# Fitting a helical minibinder to the ATP synthase epsilon chain

A surface of β-strands poses an awkward chemical problem. Short, branched side chains and glycines offer little depth to grip, and the polar groups among them are costly to bury without partners. Here an 82-residue minibinder faces such a surface on the ATP synthase epsilon chain of Ignavigranum ruoffiae. Every structure and outcome below comes from computation, with no assay behind it.

Target sequence: MTETKKRFMRCEIITPQGLIYSHRVKSISLQSQNSGMTLLYNHMPIVTTVDIGVIKVIRVTDDKELPNYIAVNGGVLEMHDNVCTIVATYAIRARDIDDGAVLIEKQEAEAAAAAALSRKDVVAYKRAQLSLKRALNMLEVSKLKP

Starting binder: MLDEFLIELEFKLLEKLAKEGDKEEFIRLAIRIFKKLLEEFQKRRGRKFSPKHEKIDDEATSIAEKMLEILAEFEEKQEKEE

Predicted complex (target, then binder):
Amino acid sequence: MTETKKRFMRCEIITPQGLIYSHRVKSISLQSQNSGMTLLYNHMPIVTTVDIGVIKVIRVTDDKELPNYIAVNGGVLEMHDNVCTIVATYAIRARDIDDGAVLIEKQEAEAAAAAALSRKDVVAYKRAQLSLKRALNMLEVSKLKP
Amino acid sequence: MLDEFLIELEFKLLEKLAKEGDKEEFIRLAIRIFKKLLEEFQKRRGRKFSPKHEKIDDEATSIAEKMLEILAEFEEKQEKEE
Repeated sequence: MTETKKRFMRCEIITPQGLIYSHRVKSISLQSQNSGMTLLYNHMPIVTTVDIGVIKVIRVTDDKELPNYIAVNGGVLEMHDNVCTIVATYAIRARDIDDGAVLIEKQEAEAAAAAALSRKDVVAYKRAQLSLKRALNMLEVSKLKP
Repeated sequence: MLDEFLIELEFKLLEKLAKEGDKEEFIRLAIRIFKKLLEEFQKRRGRKFSPKHEKIDDEATSIAEKMLEILAEFEEKQEKEE
């Protein structure tokens, strides 16, 4: 009776840059439509959006359950047959976030927002505010590491 | 290099689905499209981890951003449609 571990899901996080995350997991927690949700083994099929935020994943390991944290810039999610596929424009594990680079992105977004506001460019302002929100999220997620 | 004409056709279909109000079908189609594009991009890049193929990566990012922009507009319209 070596193993009968069928109580896990697979979490796949895909971006245009490639596959960011692919592991067997016990749970996946994220924000969708301004509400937190947690996916567990045998969750009913669901299709929804993923908000800017953090995805918390509890991995299956031989020794310990270790959380992984992934920052996402928004996306979509499909869960069915114990496979959760998330497609996002950008995603990165907390441990891989370069705080210095993200701080520069934040400063650039702040400058872009100020410039857009000064010239009353509504489209550029919204784009800059979205970039700022994404940078702030990455700074918060980087503190979570492993 | 991806065929930009075929990509444009896929986005027109996504826009049509968003206008018809079928959010779930829009998301399912978007996921299928991204999975196919990811597989095609990985074949063109081979097994080597980045180095970036700048043109291919830029096209993929633009596609993802356009898709999410369409989805965001669709959700705004649904909220305002009373």

The starting design, which is the first lead, meets the target mainly through helices 2 and 3. Each trial makes one or two replacements in the current lead and is judged against it.

## The helices and their exposed edges

Trial 1 tests M67G, with no predicted change in affinity. Neither side chain at this helix 3 position touches the target steadily. The pose shifts: binder I31 and L38 reach target T85 and L19, while binder L68 and L71 leave target G75 and T49. The lead stays.

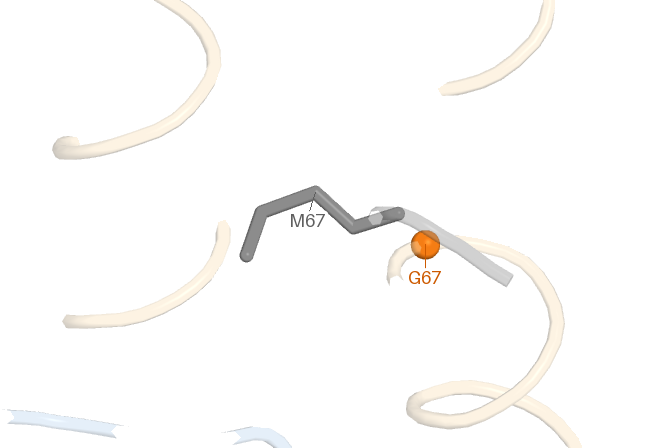
M67G, with the old binder laid onto the new pose and no target residue near enough to draw; close-ups show old side chains gray, new ones orange and target residues blue. Throughout, dashed lines are the polar contacts of just the one model drawn; only those that persist from model to model count as bonds in the text.

Trial 2, I7L, is computed to be a neutral change and is not kept. This helix 1 position has no steady target contact with either isomer.

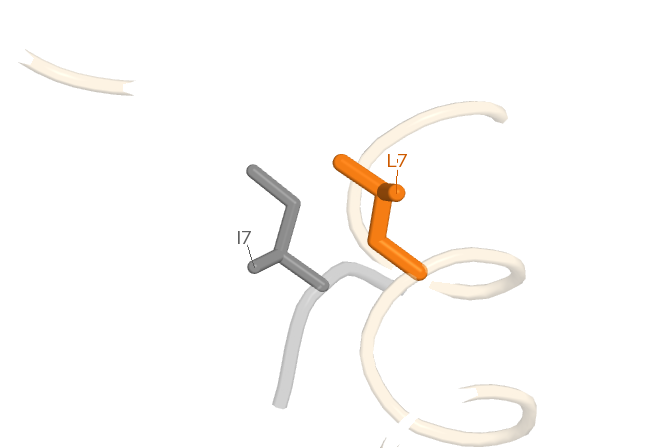
I7L, with no target residue near enough to draw.

In trial 3, after K35L and E65K, predicted binding deteriorates. In the lead, K35 on helix 2 rests against target I14 and T85, and E65 on helix 3 against target T89. One charge is removed and another reversed, but the variant cannot be placed reliably, so the cause is unresolved.

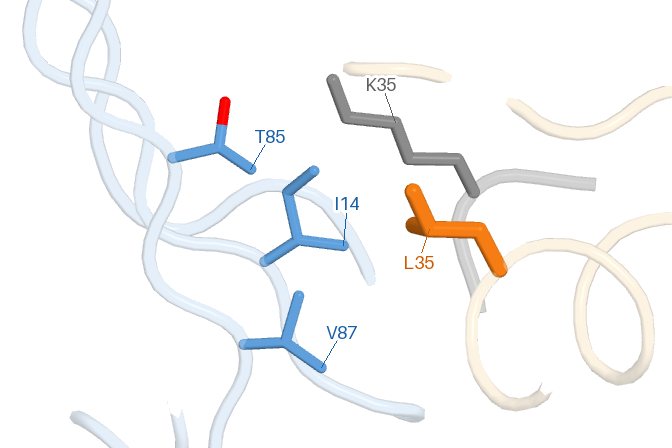
K35L beside target I14, T85 and V87.

Carrying R28K in trial 4, the binder is expected to bind like the current lead, which stays. Lysine on helix 2 keeps the packing against target V47 but loses arginine's salt bridge to target E78. That bridge appears dispensable, although small contact changes elsewhere may compensate.

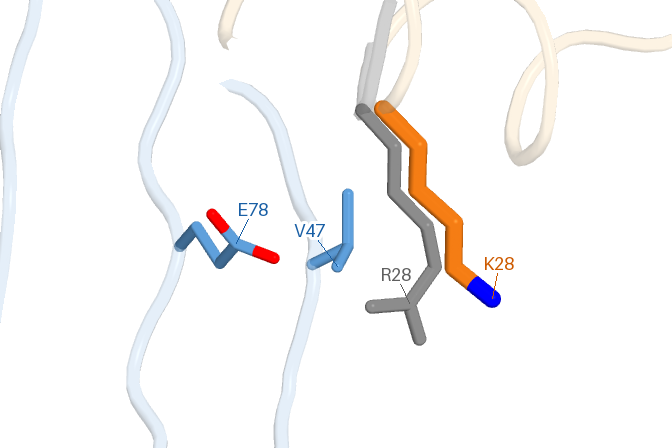
R28K beside target V47 and E78.

If trial 5's E75N goes ahead, the current lead is predicted only to be matched, so it remains. Glutamate and asparagine, late in helix 3, both just graze target T49. Trading the charge for a polar amide achieves little.

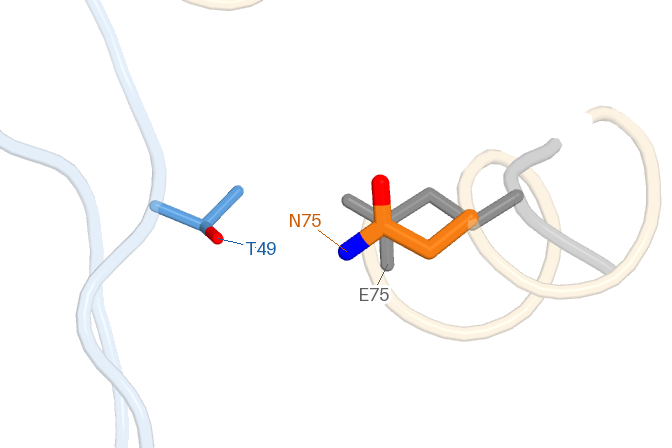
E75N beside target T49.

## The faces that cover the strands

Trial 6 pairs R28F with A64L, for no computed change in affinity, and is set aside. Binder F28 leans on target E78, giving up the salt bridge and the contact with target V47. On helix 3, L64 leaves target P16 and spans V87, A88 and T89, while binder L68 loses T89. The extra bulk seems mainly to redistribute packing.

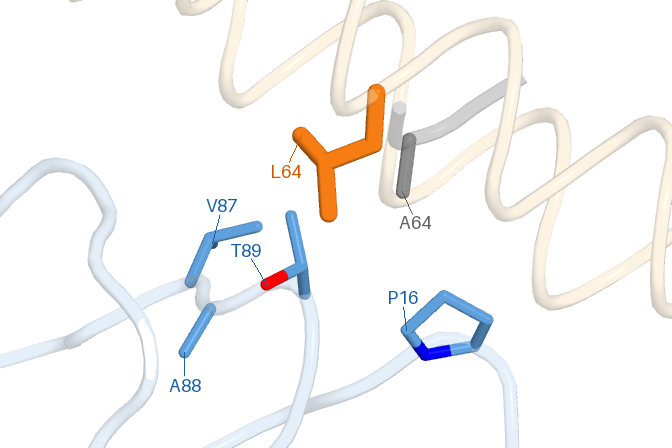
A64L beside target P16, V87, A88 and T89.

Trial 7, L68I with L71V, is another neutral change in the prediction, and the lead stays. These β-branched helix 3 residues keep their predecessors' partners: target G75 and T89 for position 68, and target T49 for position 71.

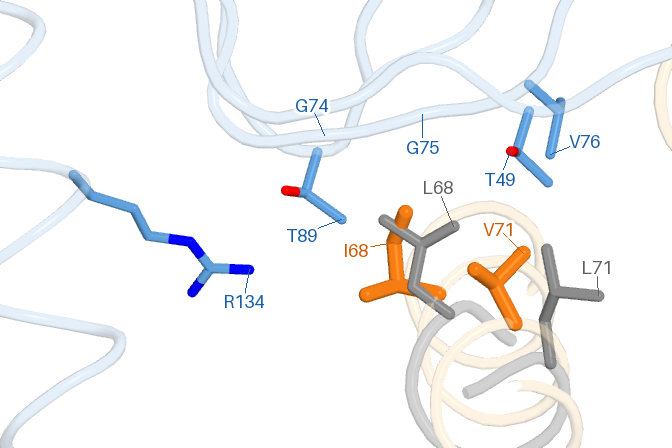
L68I and L71V near target T49, G75, V76 and T89.

After I27M and I31V in trial 8, modelled binding remains comparable, and neither is kept. On helix 2, M27 trades target V47 and V76 for T49 while holding T48. The shorter V31 loses target L77 and V87 but picks up V47, and binder K35 forms a salt bridge with target E78. This patch seems to accept different nonpolar shapes.

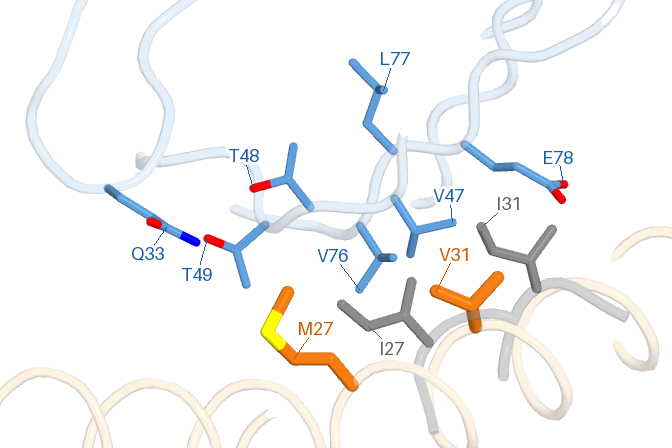
I27M and I31V near target V47, T48, T49, V76 and E78.

With L38V and T61Y in trial 9, the binder should, by prediction, bind like the current lead, which stays. Valine on helix 2 still covers target I14 and G18. Tyrosine on helix 3 settles against target P16 and Q17, which threonine only brushed, yet the pair brings no net benefit.

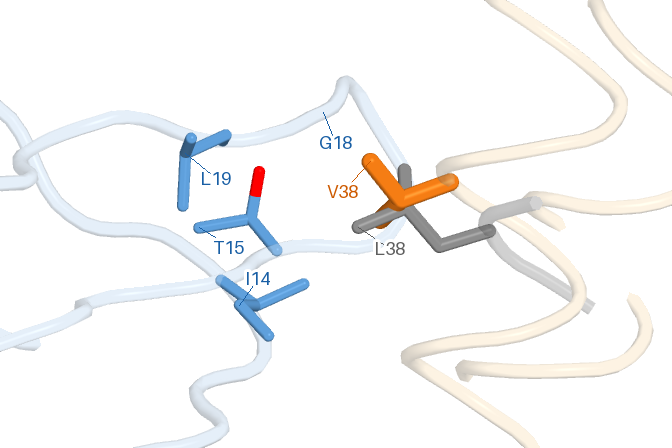
L38V beside target I14, T15, G18 and L19.

Trial 10 takes K35L alone and is predicted to match the current lead without replacing it. Lysine lay against target I14 and T85, but the leucine variant has no trustworthy pose, so the tie is doubtful. It tentatively points to E65K, or the combination, for the loss in trial 3.

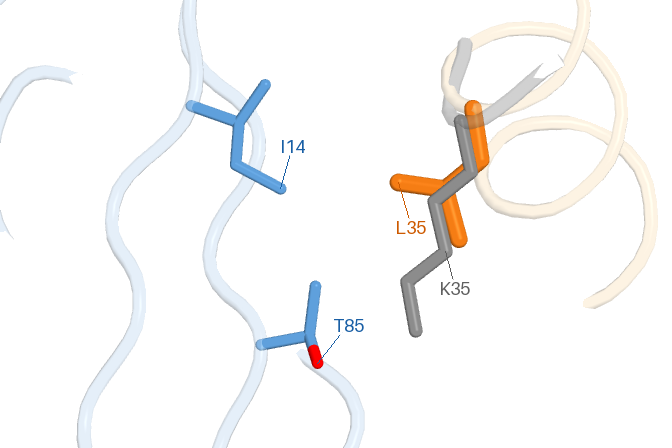
K35L beside target I14 and T85.

## The end of helix 3 and the length of helix 2

Trial 11 tests E75L and gives a large predicted gain in affinity. Where glutamate grazed target T49, leucine lies against target G74 and G75. Glycines leave their backbone exposed, and a nonpolar side chain can plausibly cover it without the cost of burying a charge. Since asparagine changed little here, losing the charge is evidently not enough.

The pose also shifts. Binder K35 forms a salt bridge with target E12, and the contact exchanges seen in trial 1 recur. Those exchanges brought no gain then, which points toward the leucine's packing and perhaps the new bridge. This variant becomes the current lead.

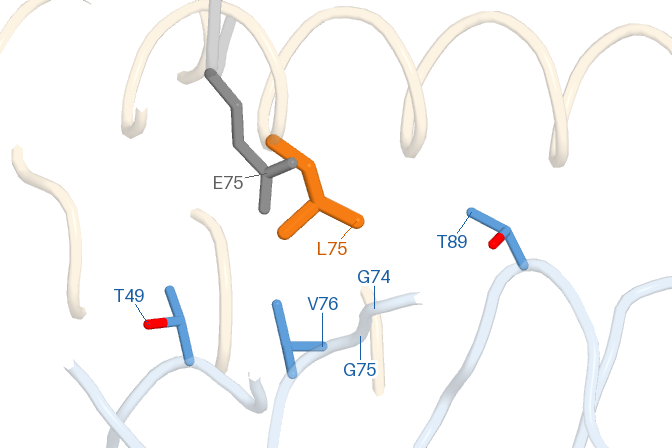
E75L near target T49, G74 and G75, with the old binder laid onto the new pose.

Trial 12, I31V with A72F, is a large predicted setback. In the lead, I31 spans target V76, L77, E78, T85 and V87, while A72 on helix 3 just reaches target T89. No dependable pose emerges. Valine was tolerated in trial 8, so the bulky ring is the likelier culprit, though it is not tested alone.

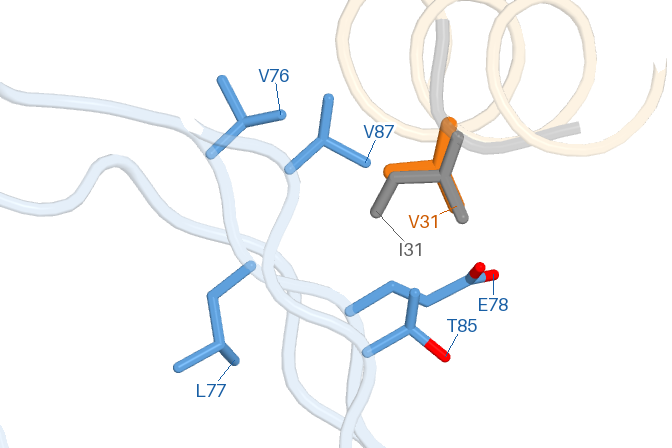
I31V beside target V76, L77, E78, T85 and V87.

After I27W and F34D in trial 13, computed binding deteriorates sharply and the binder sits differently. Isoleucine covered target V47, T48 and V76, whereas tryptophan hardly reaches T48. On helix 2, F34 lay against target P16 and V87, whereas aspartate meets V76 and comes near the like charge of E78. Lost packing and repulsion may both contribute.

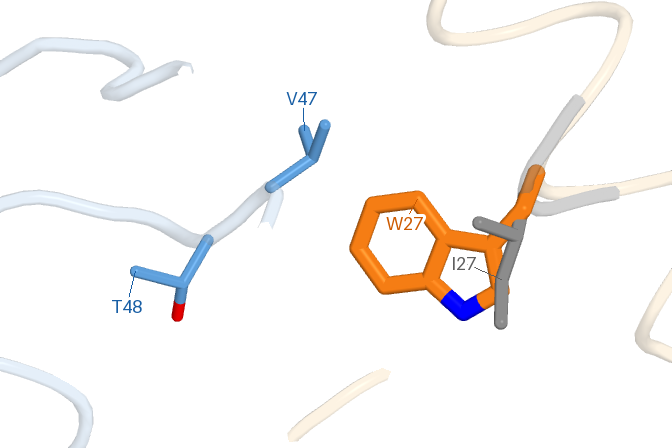
I27W near target V47 and T48, with the old binder laid onto the new pose.

Carrying K35F and F49Y in trial 14, the binder is predicted to bind far worse than the current lead. Phenylalanine cannot reproduce lysine's salt bridge to target E12 or its hydrogen bond to T85. Tyrosine adds a hydroxyl to a binder loop residue that lay against target Q17 and G18. Without a credible pose, either could be responsible.

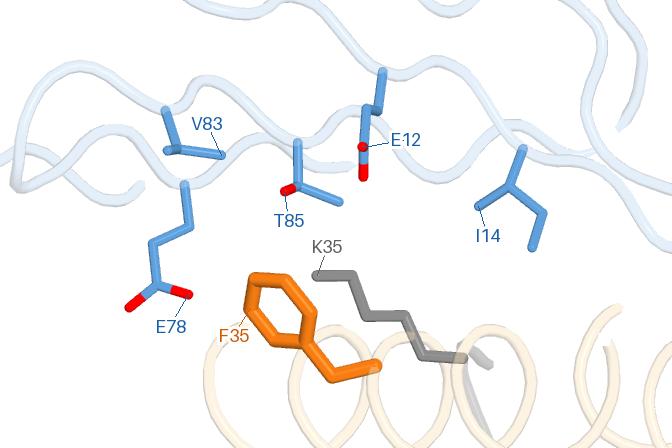
K35F near target E12, I14, E78 and T85.

With I31V and F41R in trial 15, the current lead is predicted to be outperformed. Valine retains only target E78 and T85. On helix 2, F41 had no steady target contact, but arginine hydrogen-bonds to the backbone of target P16, and binder F34 gains target I14 and T15. Arginine's long reach to a loop carbonyl is a plausible source of the gain, though not an isolated one. Both replacements carry forward.

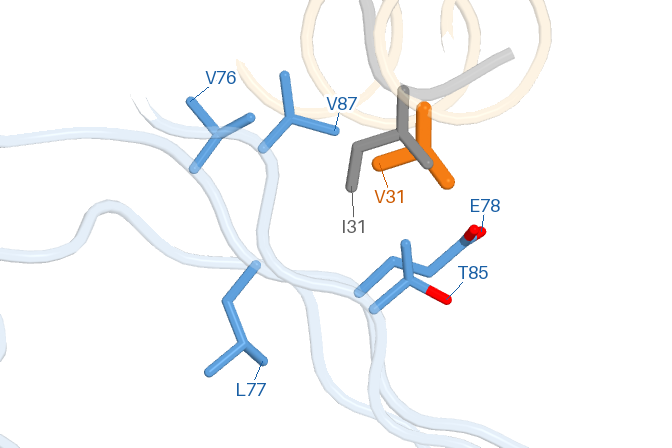
I31V beside target V76, L77, E78, T85 and V87.

## The rim and the neighbours of the core

Trial 16 combines L38I and A72E, for a predicted gain in affinity. Isoleucine keeps target G18 but loses I14 and L19, and binder F34 leaves target I14, T15 and P16. Glutamate packs against target T89, which alanine only skimmed, and forms a salt bridge with R134 on a target helix. This charge pairing may outweigh the lost packing. The new lead keeps both replacements.

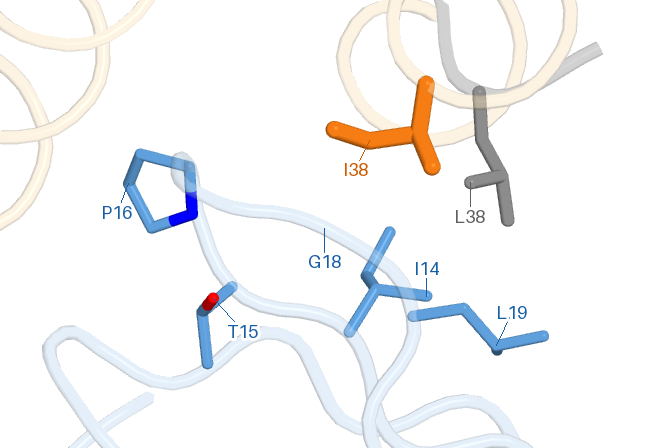
L38I near target I14, P16, G18 and L19.

Trial 17, M1S with A30L, is a large computed setback. Neither the binder's first residue nor A30 on helix 2 touches the target steadily in the lead, and the variant's placement is uncertain. The contacts do not explain the loss.

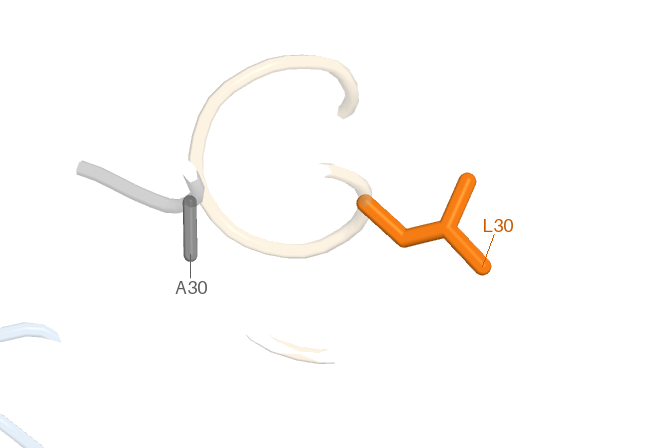
A30L, with the variant laid onto the earlier design's pose and no target residue near enough to draw.

After A30L and H53R in trial 18, predicted binding deteriorates. Binder loop position 53 has no steady target contact before or after. L30 now reaches target V87 and binder F34 regains its former partners, but binder M67 and L71 lose target P16 and V76. Both A30L variants fare worse, suggesting that bulk here disturbs how helix 3 sits.

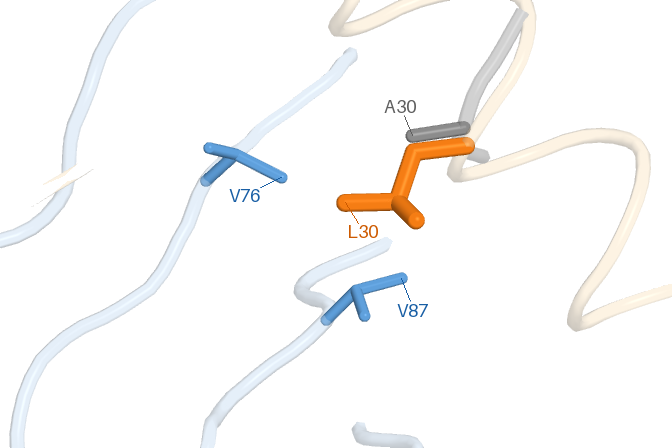
A30L near target V76 and V87.

Carrying L71D and F74Y in trial 19, the binder is expected to bind far worse than the current lead. On helix 3, L71 covers target V76, V87, A88 and T89, and F74 covers target T49 and V76. The variant yields no reliable pose. Burying a carboxylate on that largely nonpolar patch is probably costly, and the added hydroxyl may contribute.

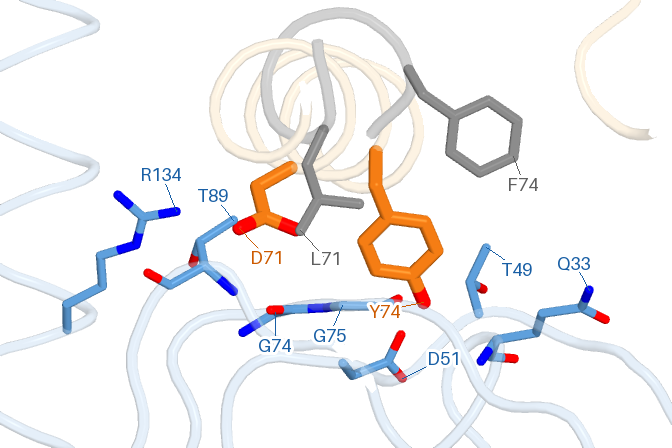
L71D and F74Y near target T49, G74, G75 and T89, with the variant laid onto the earlier design's pose.

## The whole interface

The best design comes from trial 16 and carries I31V, L38I, F41R, A72E and E75L. Its interface is modelled with confidence, and it is predicted to bind far better than the start.

Final binder: MLDEFLIELEFKLLEKLAKEGDKEEFIRLAVRIFKKLIEERQKRRGRKFSPKHEKIDDEATSIAEKMLEILEEFLEKQEKEE

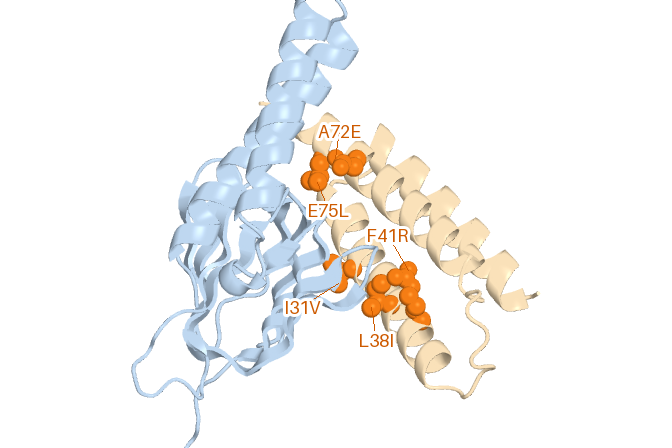
The final complex, with the target pale blue, the binder pale orange and side chains that differ from the start as orange spheres.

The predictions favor a nonpolar centre. Binder I27, V31, F34, L71 and F74 cover the target's strands around V47, V76, T85 and V87, while binder A64, M67 and L68 meet target P16. The clearest single lesson is binder position 75, where leucine over target G74 and G75 is favored above glutamate or asparagine.

At the rim, the predictions favor long charged side chains with specific partners: binder K35 with target E12, binder E72 with target R134, and binder R41 with the backbone of target P16 and Q17. They argue against aspartate at binder positions 34 and 71, aromatic rings at 27, 35 and 72, and leucine at 30, although each of these cautions rests on paired replacements.